Design review of a minibinder against an Immunity protein 35 domain-containing protein

The target is an Immunity protein 35 domain-containing protein from Rhodobacterales, and the sequence used may be one domain of it.

Target sequence: MAEEQQTLTAEAIVDKAFDYFEKLVSRGKQLDGVLLEGLEPEDDGWIVSIGFNGRRYETSEPTSPSAMAALSGFGSKTTKTVREVRHFHLDKQGNFQRLT

The starting design is a minibinder of 94 residues: SSRAGLERRIRQYFPGGAKSGFRPISAIEEQMKSMSAKEKVRFLQLRLIVVVLNMKRALKKVSDPEVRAEIRRYARINYLNIKRMLKEAIKEAQ

The predicted pose of the binder on its target:
């Protein structure tokens, strides 16, 4: 409404948070799995949580006993990904406050 | 085009597939186990917004009508599940 014109919509706030994510977290890297994870109101703003796939790594630990590894030439290799989340604290106008 | 072909086209835009833009319902249920009914209501209301915004952001990346339809299908499934949980939480809070 009229007095809410000085405050951004949830969508606009989220768009600004993704802009800050690019500037402060991606910083020119192509991160995978970038998603909005959460949106929470505060007294005078928003907490926007943006997640992404962190480091992937391959483990050589077999998913089966070593006897199976010997017979097949080895157990399965597993790729593991850890989700990382960053919390953007924005005011009602979408101005960045802090990153946690 | 086949289902497998559609999924390959989706992964060109979203490596985890169309549904990777939406938290699994089981994860949402797990997170809610520690919440009061009143906390669940607020959490689920915001979750509905998150589902819609993730769908809109995914659709901005995609022009292929079949891929867009699949994204909308997953978003709808997630939205309806969260809405059902919200109705249950509202009743519990009363």
């Amino acid at each position: 409404m009229a007095e809410e014109q000085q405050t951004l919509t949830a969508e606009a706030i989220v768009d600004k948070a993704f802009d800050y994510f690019e500037k402060l977290v991606s910083r020119g890297k192509q991160l995978d799995g970038v998603l909005l994870e959460g949106l929470e109101p505060e007294d005078d703003g928003w907490i926007v949580s943006i997640g992404f796939n962190g480091r992937r790594y391959e483990t050589s630990e077999p998913t089966s006993p070593s006897a199976m590894a010997a017979l097949s030439g080895f157990g399965s290799k597993t790729t593991k990904t850890v989700r990382e989340v960053r919390h953007f604290h924005l005011d009602k106008q979408g101005n960045f406050q802090r990153l946690t | 085009s086949s289902r497998a072909g559609l999924e390959r086209r989706i992964r060109q835009y979203f490596p985890g597939g169309a549904k990777s833009g939406f938290r699994p319902i089981s994860a949402i249920e797990e997170q809610m186990k520690s919440m009061s009914a009143k906390e669940k209501v607020r959490f689920l209301q915001l979750r509905l917004i998150v589902v819609v915004l993730n769908m809109k952001r995914a659709l901005k990346k995609v022009s292929d009508p079949e891929v867009r339809a699949e994204i909308r299908r997953y978003a709808r499934i997630n939205y309806l599940n969260i809405k059902r949980m919200l109705k249950e939480a509202i009743k519990e809070a009363q």

The site on the target combines a helical face, carrying E11, V14, D15 and F18, with loop residue V34 and a strand running from L35 to P41. The binder starts with its third helix across this surface, positions 42 to 54 meeting the strand and positions 53 to 57 reaching the helical face. All structures and effects on binding described here are computed, not measured.

Round 1 makes two replacements in the binder's third helix, L to N at position 46 and R to I at position 57, and scores below the starting design. Binder N46 trades packing on target P41 and W46 for a hydrogen bond to the backbone of target L39. Binder I57 still rests on target F18, but the pose shifts and the salt bridge with target D15 passes to binder K60. Neither replacement can be blamed alone, and both are dropped.

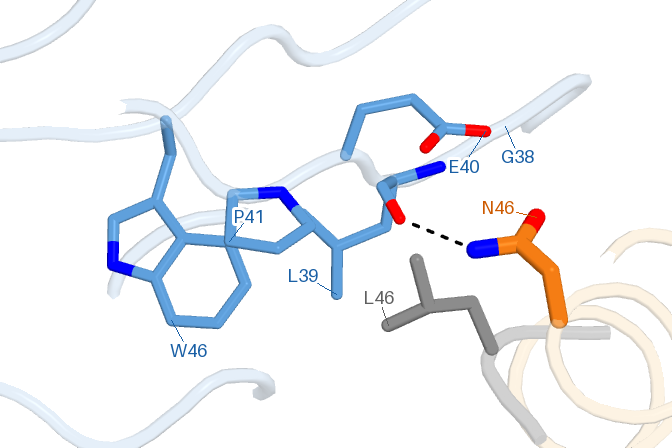
L to N at position 46, with the old side chain gray, the new one orange and target G38, L39, E40, P41 and W46 blue. In every panel, a dashed line is a polar contact in that particular model; the discussion ignores those that don't recur across predictions.

Round 2, G to L at position 21 in a binder loop, is predicted to improve binding. Both residues only graze target L35, but nearby binder R23 gains a salt bridge with target E37. Leucine may act indirectly, restricting a loop that glycine leaves flexible. The replacement is kept.

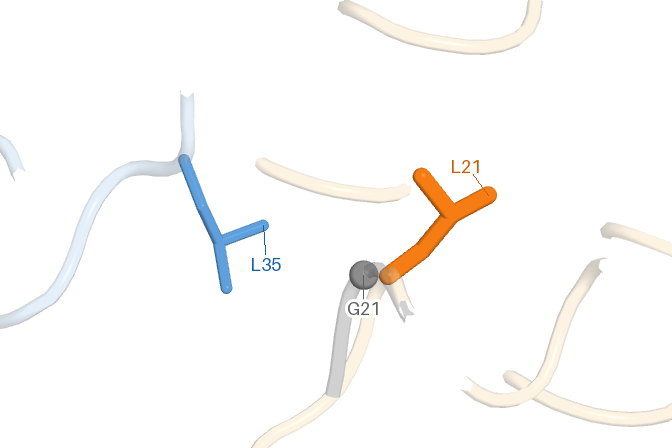
G to L at position 21, with target L35.

Round 3 pairs R to H at position 23 with L to W at position 53, and is predicted to impair binding. In the binder loop, H23 exchanges the salt bridge with target E37 for a hydrogen bond and packing. In the third helix, W53 keeps leucine's contacts with target E11, V14 and L36 and adds D15 and F18, while binder V50 loses target G38 and binder R57 loses its salt bridge. The added packing seems not to offset the losses, and the pair is dropped.

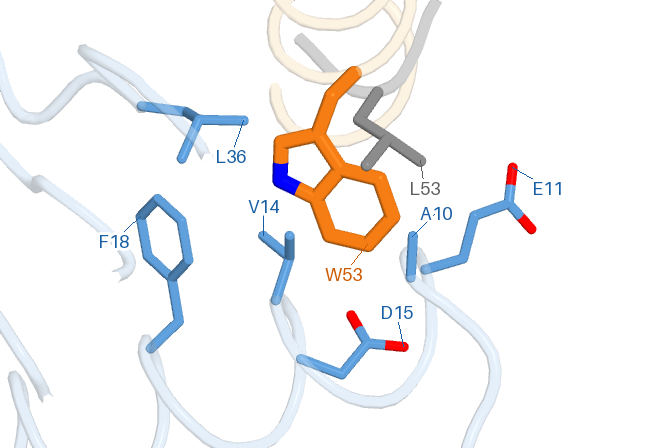
L to W at position 53, with target E11, V14, D15, F18 and L36.

Round 4, P to N at position 15, scores level with the best design so far. Proline in this binder loop brushes target D32, whereas asparagine hydrogen bonds to it. Such a peripheral bond may gain little over bonding to water, and proline stays.

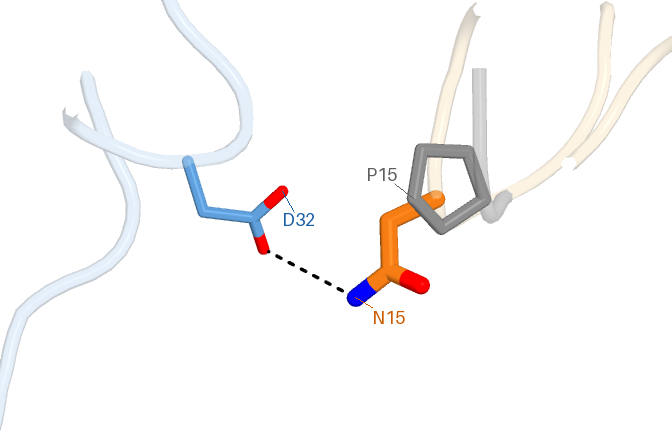
P to N at position 15, with target D32.

In round 5, L to R at position 46 leaves predicted binding about unchanged. Leucine lies against target L39, P41 and W46, and arginine against target E40 and P41, with no salt bridge. The position appears not to need a hydrophobic side chain, but leucine is retained.

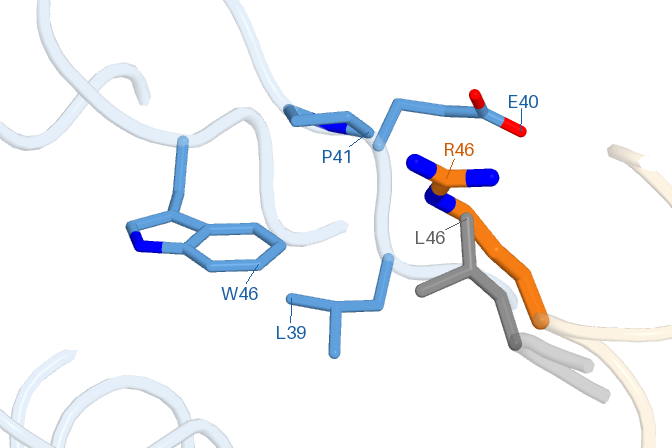
L to R at position 46, with target L39, E40, P41 and W46.

Round 6, K to Y at position 56 in the third helix, is predicted to destabilize the complex greatly. Lysine forms a salt bridge with target E11, which neutral tyrosine cannot reproduce. The variant cannot be placed reliably on the target, so the lost charge is only a likely cause. Lysine stays.

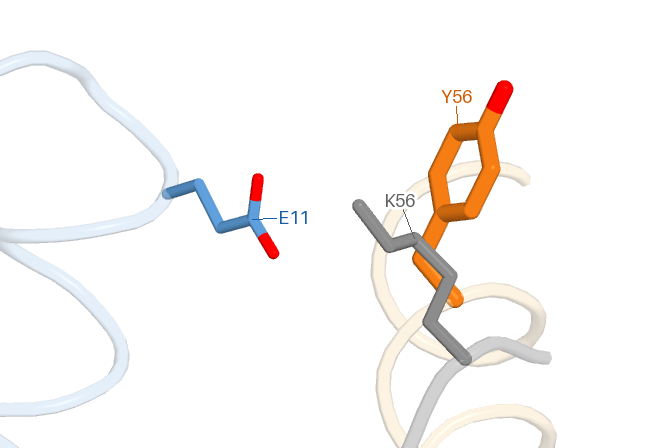
K to Y at position 56, with target E11.

Round 7 combines R to K at position 42 with R to I at position 57, and scores far below the best design so far. Beforehand, binder R42 only skims target P41, while binder R57 pairs with target D15 and leans on F18. That makes position 57 the likelier cause, though the discarded variant has no dependable pose to inspect.

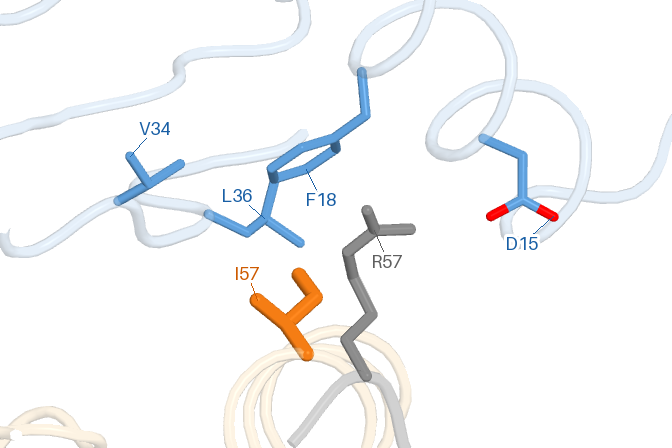
R to I at position 57, with target D15, F18, V34 and L36.

Round 8 tries R to E at position 42 with R to A at position 57, and is expected to reduce affinity sharply. Again the binding geometry is uncertain. Alanine lacks the charge and reach that arginine brings to target D15 and F18, and glutamate adds negative charge near an acidic site. Either could contribute, and neither is kept.

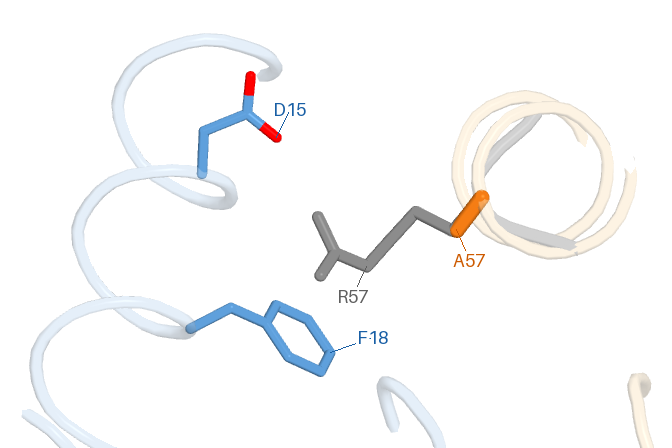
R to A at position 57, with the variant laid onto the earlier design's pose beside target D15 and F18.

In round 9, K to L at position 56 is predicted to diminish binding greatly. The salt bridge with target E11 gives way to a glancing contact. With aromatic and aliphatic replacements both rejected, the positive charge is probably what matters here.

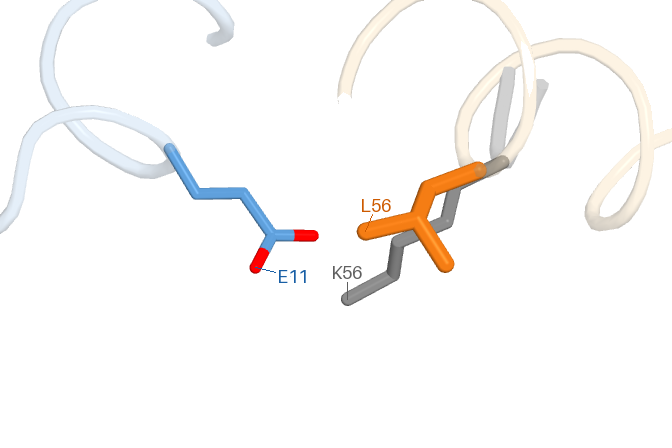
K to L at position 56, with target E11.

Round 10, N to T at position 54, scores far below the best design so far. Asparagine sits against target L35 and L36 and hydrogen bonds to the L36 backbone. Threonine hardly reaches L36, and binder L46 also loses target L39. The shorter, branched side chain probably cannot bring its polar group to the strand, so asparagine stays.

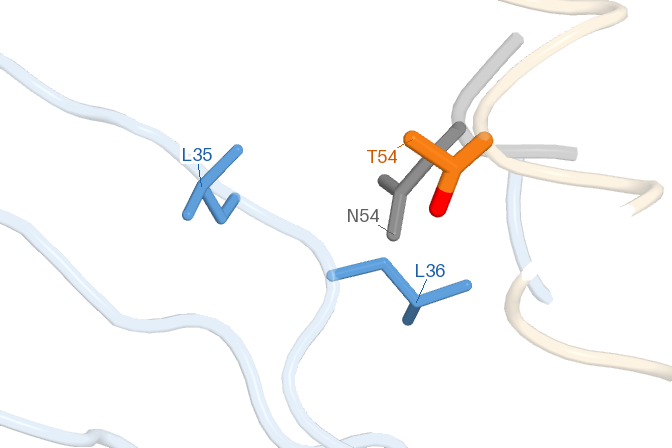
N to T at position 54, with target L35 and L36.

Round 11, L to Y at position 53, is predicted to stabilize the complex. Tyrosine keeps the packing on target E11, V14 and L36, extends it to F18 and hydrogen bonds to D15. Binder R57 gives up its salt bridge with D15 to lie against target V34 and bond to its backbone, and binder R42 settles on target P41. A ring tipped with a hydroxyl seems to suit this hydrophobic patch with its acidic rim. Tryptophan makes no such bond in round 3, although the second replacement there clouds the comparison. Tyrosine is carried forward.

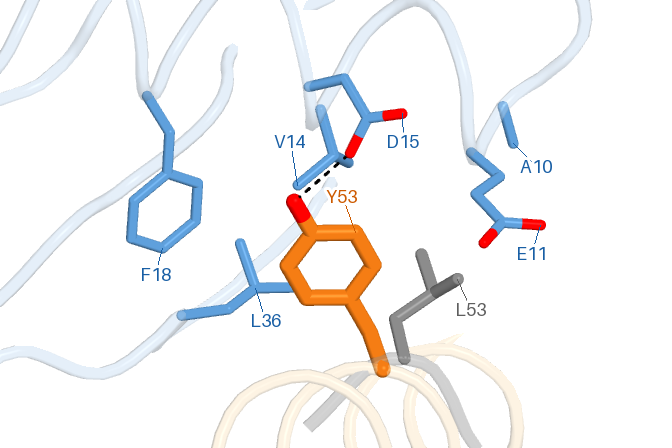
L to Y at position 53, with target E11, V14, D15, F18 and L36.

Round 12 joins L to K at position 21 with R to Q at position 57, and is predicted to impair binding severely. Binder K21 packs more fully on target L35 than leucine does, but binder Q57 loses arginine's hold on target F18 and V34. That loss is the more plausible cause, and both replacements are dropped.

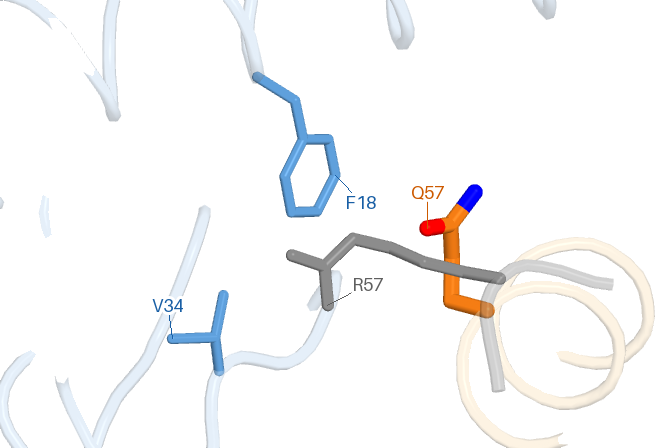
R to Q at position 57, with target F18 and V34.

Round 13 brings R to Q at position 47 and N to K at position 81, which together are expected to enhance affinity. Binder Q47 keeps arginine's hydrogen bond to the backbone of target E37, and position 81, in the fourth helix, has no lasting target contact before or after. Binder R23 and V50 gain packing on E37, but the contacts do not reveal which replacement is responsible. Both are kept.

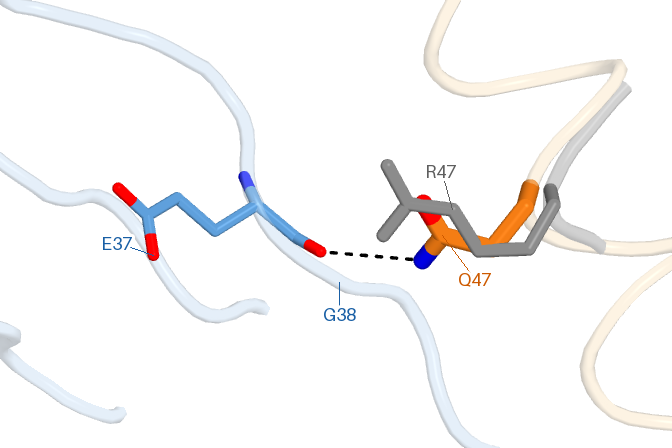
R to Q at position 47, with target E37 and G38.

In round 14, N to R at position 54 is predicted to destabilize the complex strongly. No trustworthy pose emerges. Arginine is probably too long for the space where asparagine bonds to the backbone of target L36, and it is rejected.

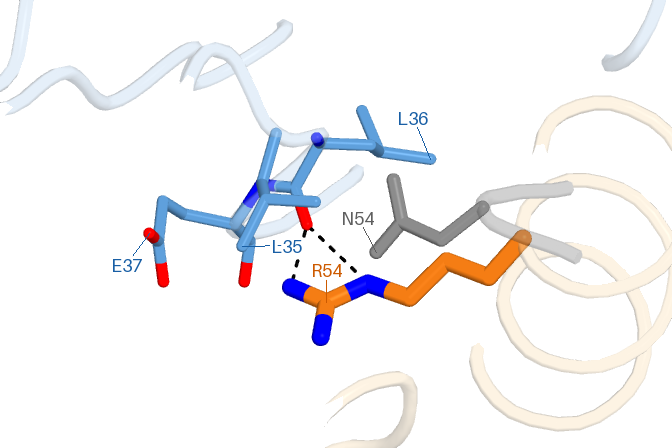
N to R at position 54, with target L35, L36 and E37.

Round 15, R to A at position 57, scores below the best design so far. Alanine loses the packing on target F18 and V34 and the hydrogen bond to the V34 backbone. This single replacement suggests that arginine contributes even without its earlier salt bridge, and arginine stays.

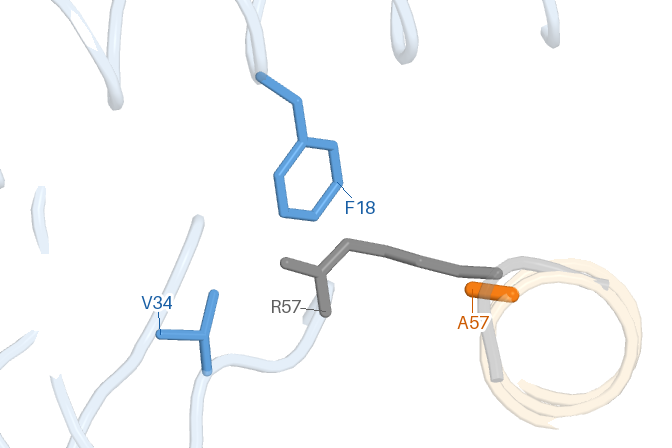
R to A at position 57, with target F18 and V34.

Round 16, L to E at position 46, has no clear effect on expected affinity and is not adopted. Both side chains rest on target L39. Since either charge is tolerated, the tip of this side chain may point toward solvent.

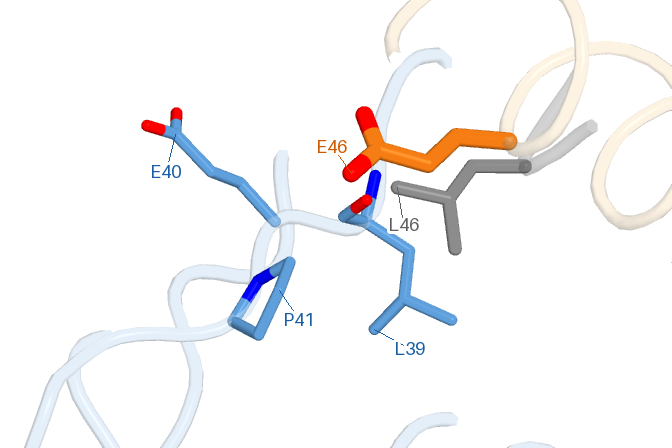
L to E at position 46, with target L39, E40 and P41.

Round 17 couples R to N at position 23 with N to K at position 54, and is predicted to diminish binding greatly. The binder takes a different pose, with position 23 moving from target E37 to L35 and position 54 losing its hold on target L36. The result agrees with the other replacements at position 54, although position 23 may share the blame. Neither is kept.

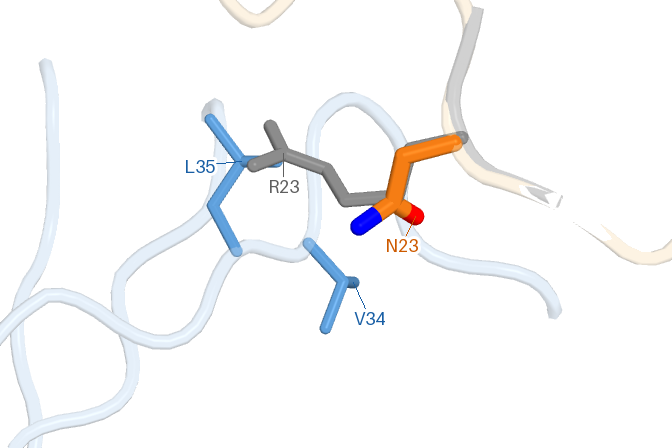
R to N at position 23, with the old binder laid onto the new pose beside target V34 and L35.

Round 18, L to M at position 21 with F to Y at position 22, scores about the same as the best design so far. Both binder loop positions touch target L35 only lightly before and after, and the pair is not adopted.

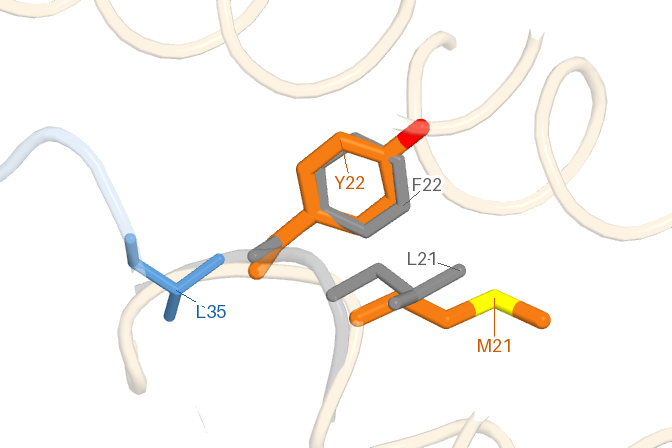
L to M at position 21 and F to Y at position 22, with target L35.

The best design overall comes from round 13 and carries G to L at position 21, R to Q at position 47, L to Y at position 53 and N to K at position 81. It scores far above the starting design, and its interface is predicted with confidence.

Final sequence: SSRAGLERRIRQYFPGGAKSLFRPISAIEEQMKSMSAKEKVRFLQLQLIVVVYNMKRALKKVSDPEVRAEIRRYARINYLKIKRMLKEAIKEAQ

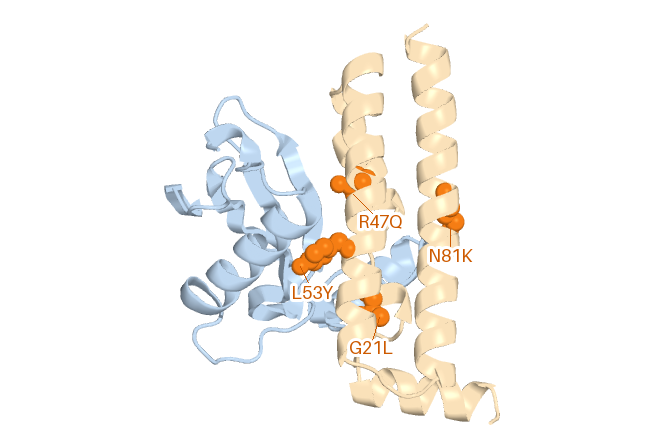
The whole final complex, with the target pale blue, the binder pale orange and side chains that differ from the start as orange spheres.

The predictions favor a binder helix that hydrogen bonds to the target strand's backbone while covering the adjacent helical face. Along the strand, they favor asparagine at binder position 54 for target L36, and the best design has a compact valine at 50 over target L36 to G38, with glutamine at 47 and a loop arginine at 23 bonding to the backbone of target E37. Toward the helical face, they favor tyrosine at 53 for target V14, D15 and F18, lysine at 56 for target E11, and arginine at 57 for target F18 and V34.

Binder position 46 tolerates either charge, and loop position 21 does better with leucine than glycine. The predictions argue against a shorter or longer side chain at 54, a neutral one at 56, and giving up arginine's reach at 57.